# A nanobody meets a ubiquitin-like domain

Our target is a ubiquitin-like domain-containing protein from the plant order Lamiales, and the sequence may be just one domain of it. The site is a face of beta strands where hydrophobic side chains lie next to charged residues and loops.

Here is the target: MKLVAELLTGSLFYVEVKEDDTVGDLKREIGDQENLPTDRLIFILDDFYNNRTLMDNNETPLKDYGVRDSSHIYIFFEPADDIDSPTSCPKDSASNEPSSPNAAVT

And here is our starting nanobody: QVQLQESGGGLVQPGGSLRLSCAASGLESDYNNMSWYRQAPGKERELVATTSYRGGYTQYADSVKGRFTISRDNAKNTVSLQMNSLKPEDTAVYYCNLLDRYGGRADFYWGQGTQVTVSS

Predicted starting complex, target first:
């Protein structure tokens, strides 16, 4: 299926994906096609009711968000920067690593 | 409804400084990104700087790194852009953008823009 992707700069492009592809597959395809950082892509589905759905689960199939042929996707970028934090765990609430790095669970 | 109000644009000589502000009102969520974009005459709109809700994650366009600083006041939902060492190529309309993410949904908003002119 062919999707319409839009950057906030106003640039539009098509991307082709398989019907069983996930959000993560789409991020890789767009990152490769447009030379964009895949780990910073934010996708917003604009459906035909003008509802805007955040597609934030990379393992979820696109069709489970309601993506279909000719769907329109807005692309934002999550900012990333090195912030010198005085804490031993600089990620308080919005990190990939929770506050308990060595829970000894396993 | 979310509304964005920009201020701080104007005319400045090369090498001068300006500080832009954008205040957001009507927000119901606390997980949002605020950004500055600009559009010069005859050019496409480009990202200038962006920051996350916590203000700990920032990104700049290469053309402004080291000269511009984005900052955020979460108590006022205000983002600022400190622009130093301004050049004629920085002349543009500067737009505030807010990405509001909540409950598996997202919305984004644009300000009306503020003119920055760098000329001798």
């Amino acid at each position: 299926m062919k999707l319409v992707a839009e950057l906030l700069t106003g640039s539009l492009f098509y991307v082709e994906v398989k019907e069983d592809d996930t959000v993560g597959d789409l991020k890789r395809e767009i990152g490769d096609q447009e030379n964009l950082p895949t780990d910073r892509l934010i996708f917003i589905l604009d459906d035909f009711y003008n509802n805007r759905t955040l597609m934030d689960n990379n393992e979820t199939p696109l069709k489970d968000y309601g993506v279909r042929d000719s769907s329109h996707i807005y692309i934002f970028f999550e900012p990333a920067d090195d912030i010198d934090s005085p804490t031993s765990c600089p990620k308080d609430s919005a990190s990939n690593e929770p506050s308990s790095p060595n829970a000894a669970v396993t | 409804q979310v509304q964005l109000q920009e201020s701080g644009g104007g005319l400045v000589q090369p090498g001068g400084s300006l500080r832009l502000s954008c205040a957001a009102s009507g927000l119901e969520s606390d997980y949002n990104n605020m950004s500055w974009y600009r559009q010069a005459p005859g050019k496409e709109r480009e990202l200038v700087a962006t920051t996350s809700y916590r203000g700990g994650y920032t990104q700049y366009a290469d053309s402004v790194k080291g000269r511009f600083t984005i900052s955020r006041d979460n108590a006022k939902n205000t983002v600022s852009l400190q622009m130093n060492s301004l050049k004629p190529e920085d002349t543009a309309v500067y737009y505030c953008n807010l990405l509001d993410r909540y409950g598996g949904r997202a919305d984004f908003y644009w300000g009306q823009g503020t003119q920055v002119t760098v000329s001798s």

Every structure here, and every gain, loss or tie, is a computational estimate rather than a measurement. Numbering runs sequentially along each chain, without an antibody scheme.

At the start, the binder's CDR3 lies across the strands, with Phe108 against target Leu8, Arg52, Tyr74 and Phe76. CDR2 covers target Pro79, and the framework gathers around target Leu8. We build each candidate on the running best and judge it against that design.

## CDR1, CDR2 and the strand edge

When N33Y and S52N are modeled together, the complex is destabilized. Beforehand, binder Asn33 in CDR1 only grazes target Glu78 and Pro79, and Ser52 in CDR2 has no steady partner. The candidate cannot be placed reliably, so contacts offer no explanation, and we keep the starting design.

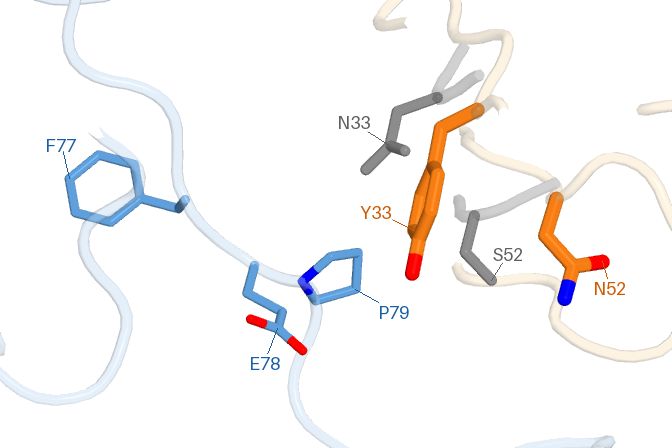
N33Y and S52N appear near target Phe77, Glu78 and Pro79, with old side chains gray, new ones orange and target residues blue. In every panel, a dashed line is a polar contact in that particular model; the text follows the consensus of the predictions, so the two can differ.

Introduced into this binder, S52N with G104R is a predicted improvement for binding. Binder Asn52 now brushes target Glu78 and Pro79, while Arg104 in CDR3 keeps glycine's backbone hydrogen bond to target Leu54. The pose shifts, and binder Arg54 loses its salt bridge to target Asp92. None of this clearly explains the gain, but both substitutions go forward.

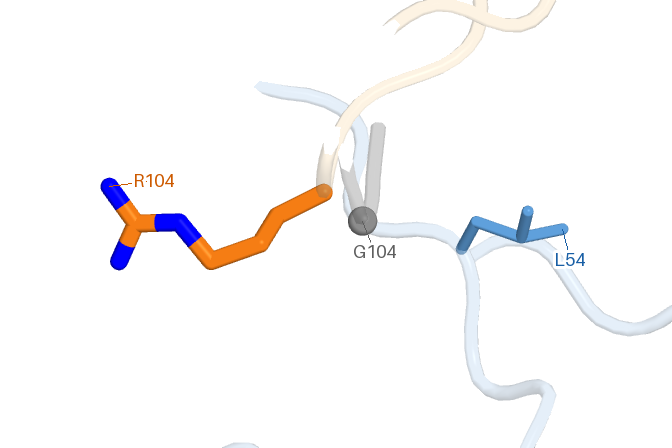
G104R is shown beside target Leu54.

## CDR3 and the hydrophobic face

The binder with G56A and F108Y is expected to bind far less avidly than the running best. Its Gly56 in CDR2 has no regular contact, whereas Phe108 sits among target Leu8, Arg52, Tyr74 and Phe76. No trustworthy pose emerges. Burying tyrosine's hydroxyl may be costly, though losing a flexible glycine could matter too.

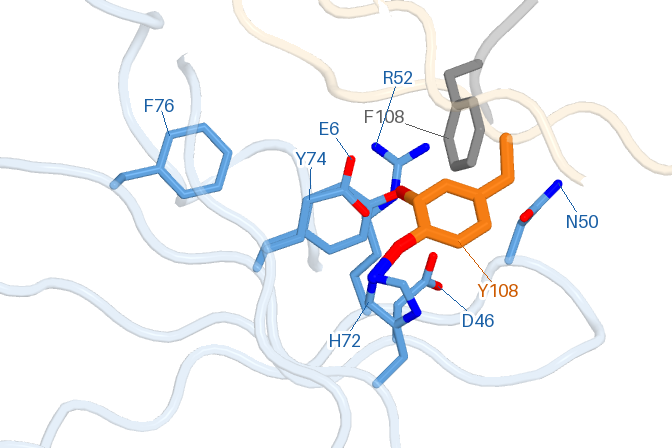
F108Y is shown with target Arg52, Tyr74 and Phe76.

For T50S with F108Y, the affinity forecast is a steep decline from the running best. Serine removes a methyl group from binder Thr50, which rests on target Pro79, and again the placement is uncertain. The shared F108Y looks suspect, although we never see it alone.

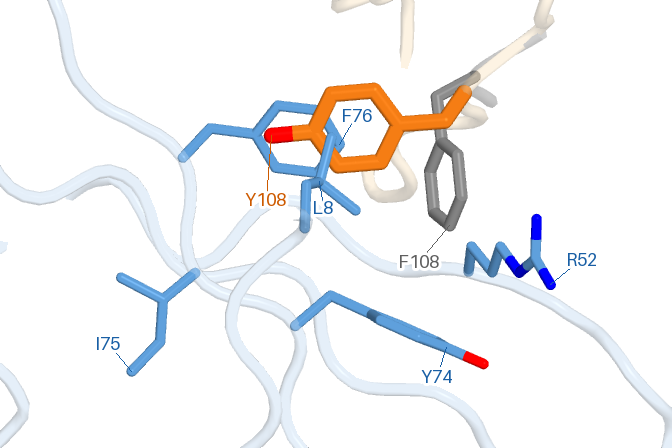
F108Y is overlaid on the earlier pose, near target Leu8, Tyr74 and Phe76.

Under N33D and R104K, computed affinity goes down. Binder Lys104 preserves the backbone bond to target Leu54, but the pose moves, and Asp33 grazes only target Pro79, where asparagine also reaches Ile42 and Glu78. Perhaps the new negative charge is unwelcome beside that glutamate.

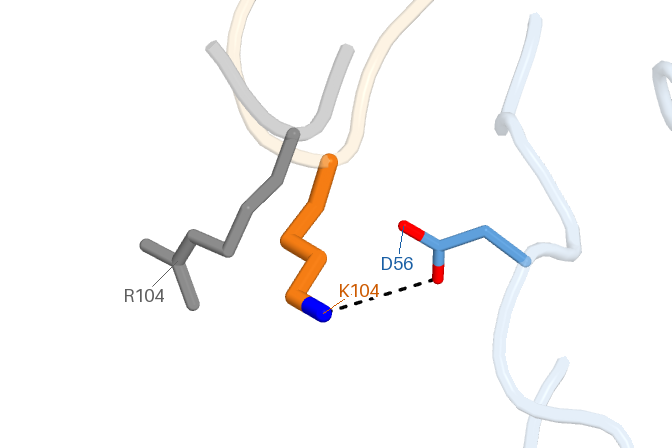
R104K appears near target Asp56, with the old binder laid onto the new pose.

We evaluate L99Q with R105W, and the prediction is strongly unfavorable. In the running best's CDR3, Leu99 lies against target Phe76, and Arg105 skims target Arg52 and Leu54. With no dependable pose, we can only suspect that a polar amide suits the aromatic surface poorly, or that tryptophan is too bulky.

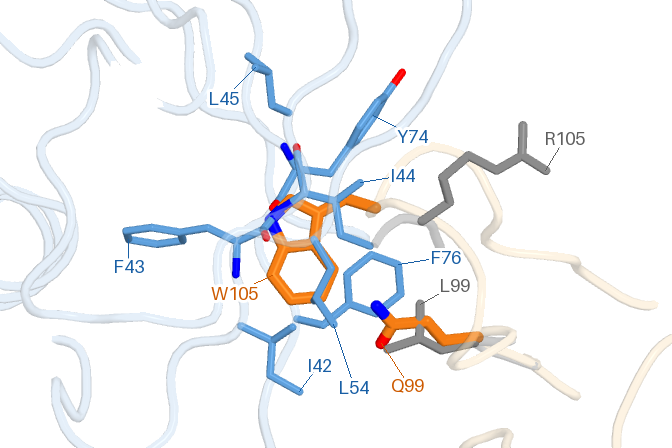
L99Q and R105W are overlaid on the earlier pose, near target Ile44, Leu54 and Phe76.

When L99I and F108Q are modeled, the complex is greatly destabilized, and its geometry is unclear. Both original binder residues press on target Phe76. Isoleucine moves a branch toward the backbone, and glutamine replaces a ring with a polar group, so either could spoil the hydrophobic fit.

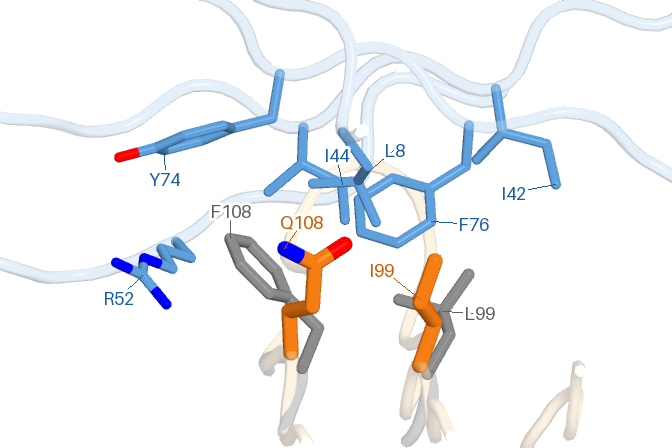
F108Q and L99I are overlaid on the earlier pose, near target Leu8, Ile44, Tyr74 and Phe76.

Introduced together, R54D and A106G are a major predicted setback. Binder Arg54 has no steady partner at this stage, but Ala106 touches target Ile44 and pairs its backbone with target Arg52. The candidate finds no convincing placement. Glycine may loosen that pairing, though the charge reversal could contribute.

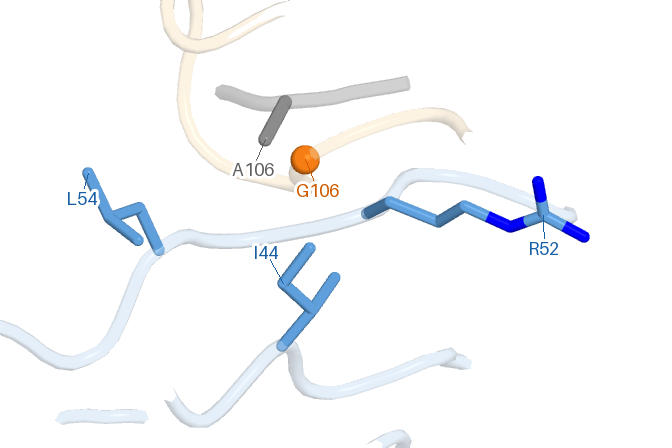
A106G is overlaid on the earlier pose, near target Ile44, Arg52 and Leu54.

With A106W and D107W, the binder is expected to hold the target much less avidly. Its small Ala106 fits against target Ile44, and Asp107 lightly meets target Arg52. Adjacent tryptophans plausibly crowd the paired backbones, but we have no reliable structure to check.

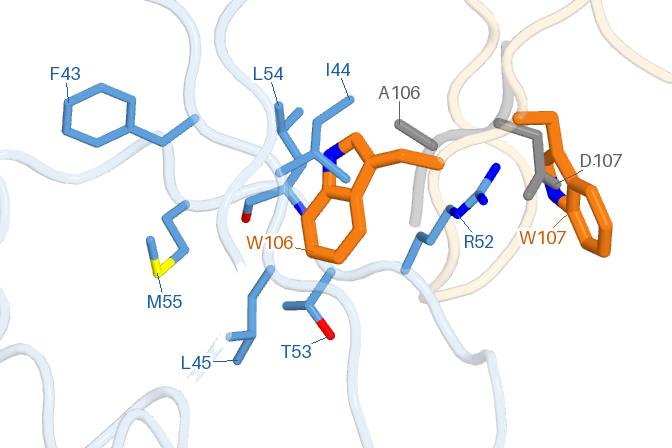
A106W and D107W are overlaid on the earlier pose, near target Ile44, Arg52 and Leu54.

## Around the target's Pro79 loop

For Y57H with R105S, predicted affinity shows a sharp decline. Binder Tyr57 in CDR2 leans on target Pro79 and Asp81, while Arg105 just reaches target Arg52 and Leu54. Smaller side chains might cover less of these surfaces, but the new contacts are unresolved.

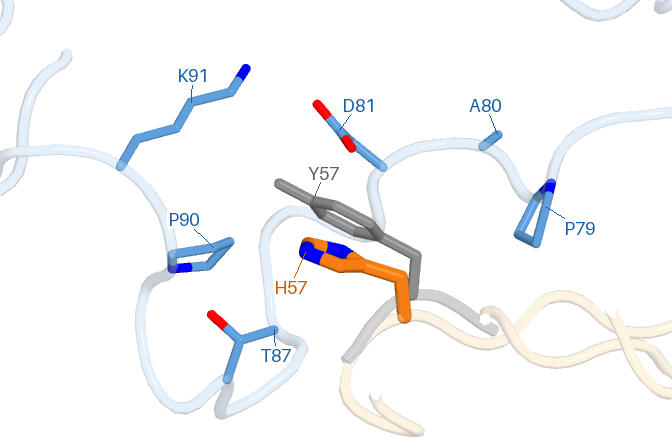
Y57H is overlaid on the earlier pose, near target Pro79, Ala80 and Asp81.

Under Y57H and F108I, modeled affinity falls, again without a credible pose. Histidine alters the binder's contact with target Pro79 and Asp81. Isoleucine stays hydrophobic but may not match a flat ring against target Tyr74. Our running best still carries only S52N and G104R.

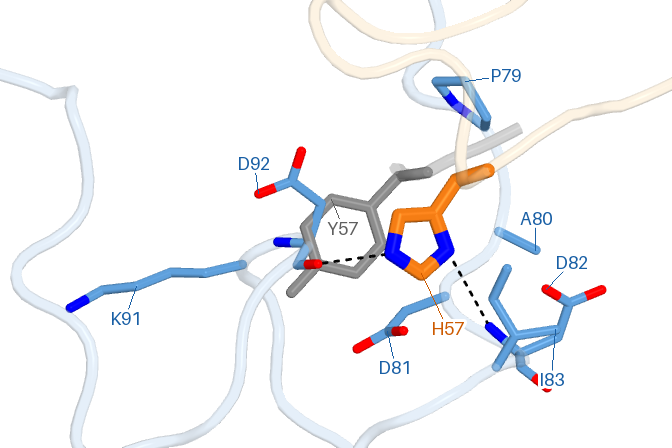
Y57H is shown beside target Pro79, Asp81 and Asp82.

We evaluate N33Y with Y57K, and the computed call is favorable. Where binder Asn33 makes glancing contact, Tyr33 settles against target Ile42, Phe76, Glu78 and Pro79 and hydrogen-bonds to Glu78. Binder Lys57 keeps target Pro79 but lets go of Asp81, and binder Phe108 leaves target Phe76.

A ring with a polar tip seems suited to this mixed surface, and lysine may suit the acidic loop, so we cannot divide the credit. Both go forward. Notice that the binder now includes the first candidate's losing pair, which suggests that context matters.

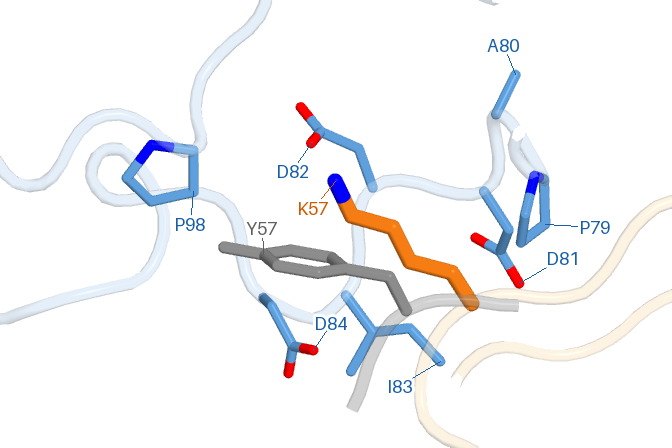
Y57K is shown along the target stretch from Pro79 to Asp84.

When Y31N is modeled, the complex is stabilized, and we keep the substitution. Neither residue at this CDR1 position touches the target steadily, yet binder Leu99 gains contact with target Ile44. The benefit belongs to this single substitution and is presumably indirect.

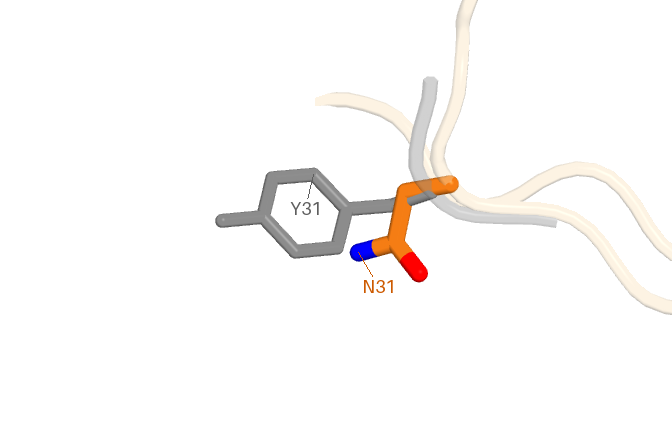
Y31N is shown with no target residue near enough to draw.

Introduced next, E28T with G56S is a predicted improvement. Binder position 28 in CDR1 has no steady contact before or after. As the pose shifts, position 56 trades a faint touch on target Asp81 for one on Ser95. These contacts explain little, although shedding negative charge might help against an acidic target. Both substitutions join the running best.

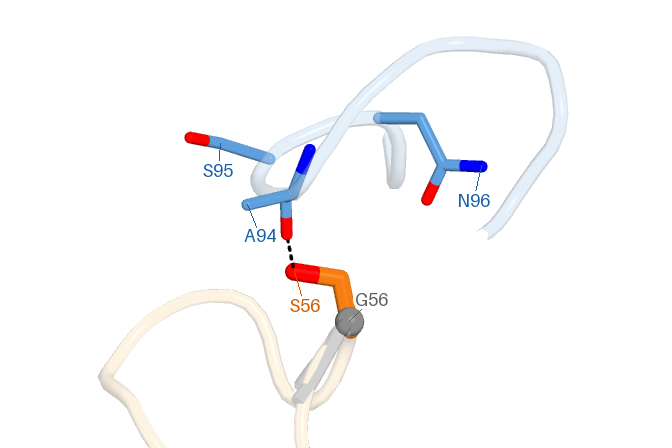
G56S appears near target Ala94, Ser95 and Asn96, with the old binder laid onto the new pose.

## CDR3 and the rim of the hydrophobic face

The binder with D30E and R101N is expected to bind less avidly than the running best. Its position 30 stays without a partner. Binder Arg101 skims target Ile42, Leu54, Asp56 and Glu78, while Asn101 reaches only Leu54. The pose changes, and binder Phe108 loses target Ile44. Removing a positive charge near those acids may be the cost.

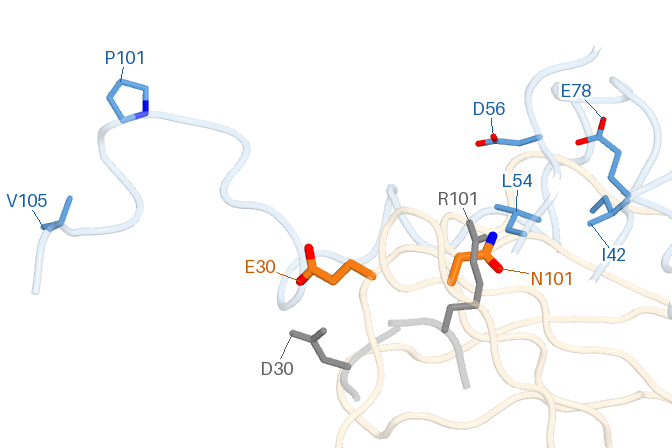
R101N and D30E are shown with target Ile42, Leu54, Asp56 and Glu78.

For T51L with R101K, predicted affinity shows no real departure from the running best. Binder Leu51 adds a light touch on target Ile83 to that on Pro79, and Lys101, still positive, rests on target Leu54. In the shifted pose, CDR2 gains a salt bridge to target Asp82 and a backbone bond to Asp81, but the binder loses contacts at target Thr9, Ile44 and Ala80. The changes seem to cancel, and we keep neither substitution.

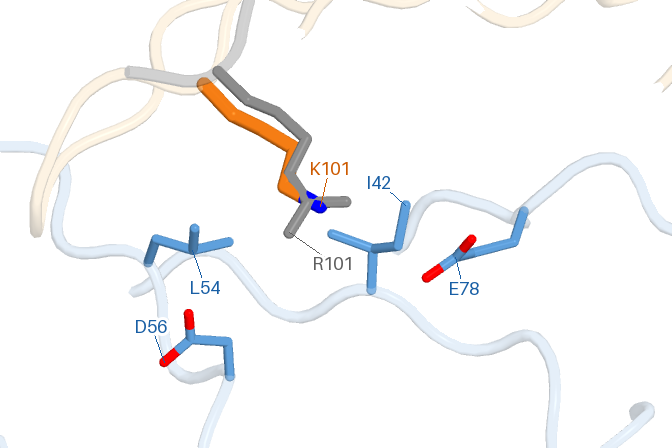
R101K is shown among target Ile42, Leu54, Asp56 and Glu78.

Under D107Q alone, computed affinity goes down. Binder Asp107 hardly meets target Arg52, whereas Gln107 lies against it and hydrogen-bonds both to it and to the backbone of target Asn50. However, the binder shifts, and its Phe108 comes off target Ile44. The new polar bonds may not repay that lost hydrophobic contact.

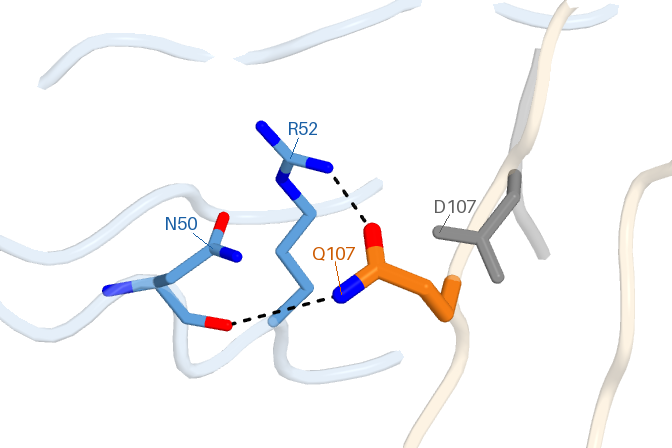
D107Q is shown beside target Asn50 and Arg52.

We evaluate S29F with L99Y, and the prediction is strongly unfavorable. Binder position 29 makes no steady contact either way. Tyr99 keeps leucine's partners, target Ile44 and Phe76, and adds Ile42. But the pose moves, parting binder Tyr33 from target Ile42 and binder Tyr37 from target Thr9. The larger ring may be displacing its neighbors.

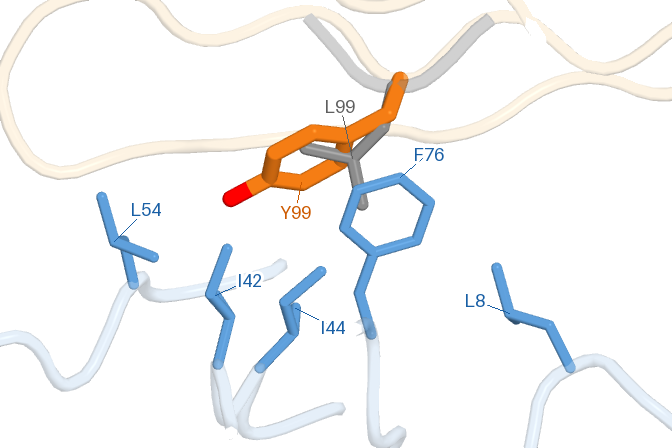
L99Y is shown with target Ile42, Ile44 and Phe76.

When Y53M and R101Y are modeled, the complex is greatly destabilized. Binder position 53 in CDR2 remains without a partner, while Tyr101 presses on target Ile42 and Leu54 and gives up arginine's light contacts with the acids. In the rearranged interface, binder Leu99 swaps target Ile44 for Ile42, binder Phe108 replaces Tyr33 on target Phe76, and binder Tyr37 loses target Thr9. Added bulk or lost charge could be responsible, though Y53M may share the blame.

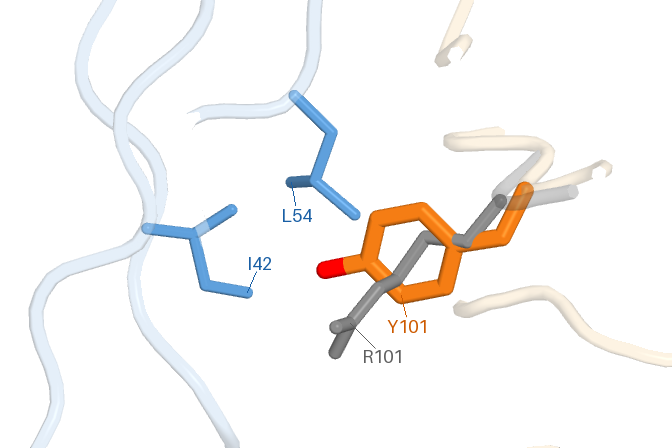
R101Y appears near target Ile42 and Leu54, with the old binder laid onto the new pose.

## The interface as a whole

The overall best design carries E28T, Y31N, N33Y, S52N, G56S, Y57K and G104R. It is predicted to bind far better than the start, and its interface is modeled with confidence.

Here is its sequence: QVQLQESGGGLVQPGGSLRLSCAASGLTSDNNYMSWYRQAPGKERELVATTNYRGSKTQYADSVKGRFTISRDNAKNTVSLQMNSLKPEDTAVYYCNLLDRYGRRADFYWGQGTQVTVSS

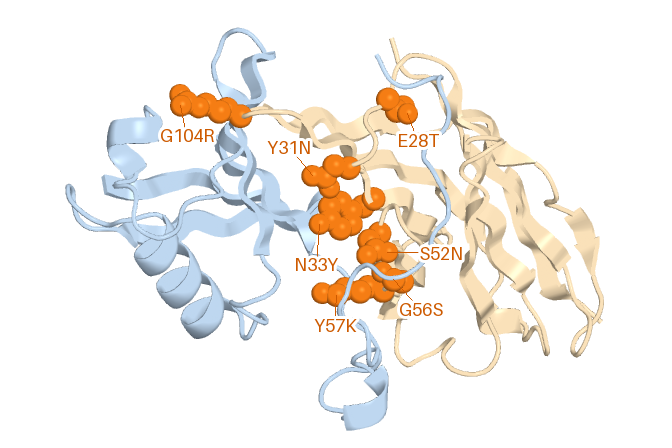
The whole complex shows the target in pale blue and the binder in pale orange, with side chains that differ from the start as orange spheres.

So what does this target want? At the center, the predictions favor hydrophobic side chains of the right size. Binder Leu99 covers target Ile44 and Phe76, and binder Phe108 meets target Leu8, Ile44, Arg52 and Tyr74. Alongside them, the binder's small Ala106 and its Arg104 pair their backbones with target Arg52 and Leu54.

Around that center, they favor binder Tyr33 bridging the hydrophobic face and target Glu78, in company with Lys57, which joins Thr50 and Gln59 on target Pro79. A positive side chain seems preferred at binder position 101. The framework takes part too, with Tyr37, Arg45 and Trp110 around target Leu8, though no candidate tests those positions.

The predictions disfavor candidates that replace binder Leu99 or Phe108, shrink or enlarge Ala106, or remove the charge at 101, with the caution that this evidence comes from paired substitutions. They also argue against adding a contact when it pulls the existing hydrophobic packing apart.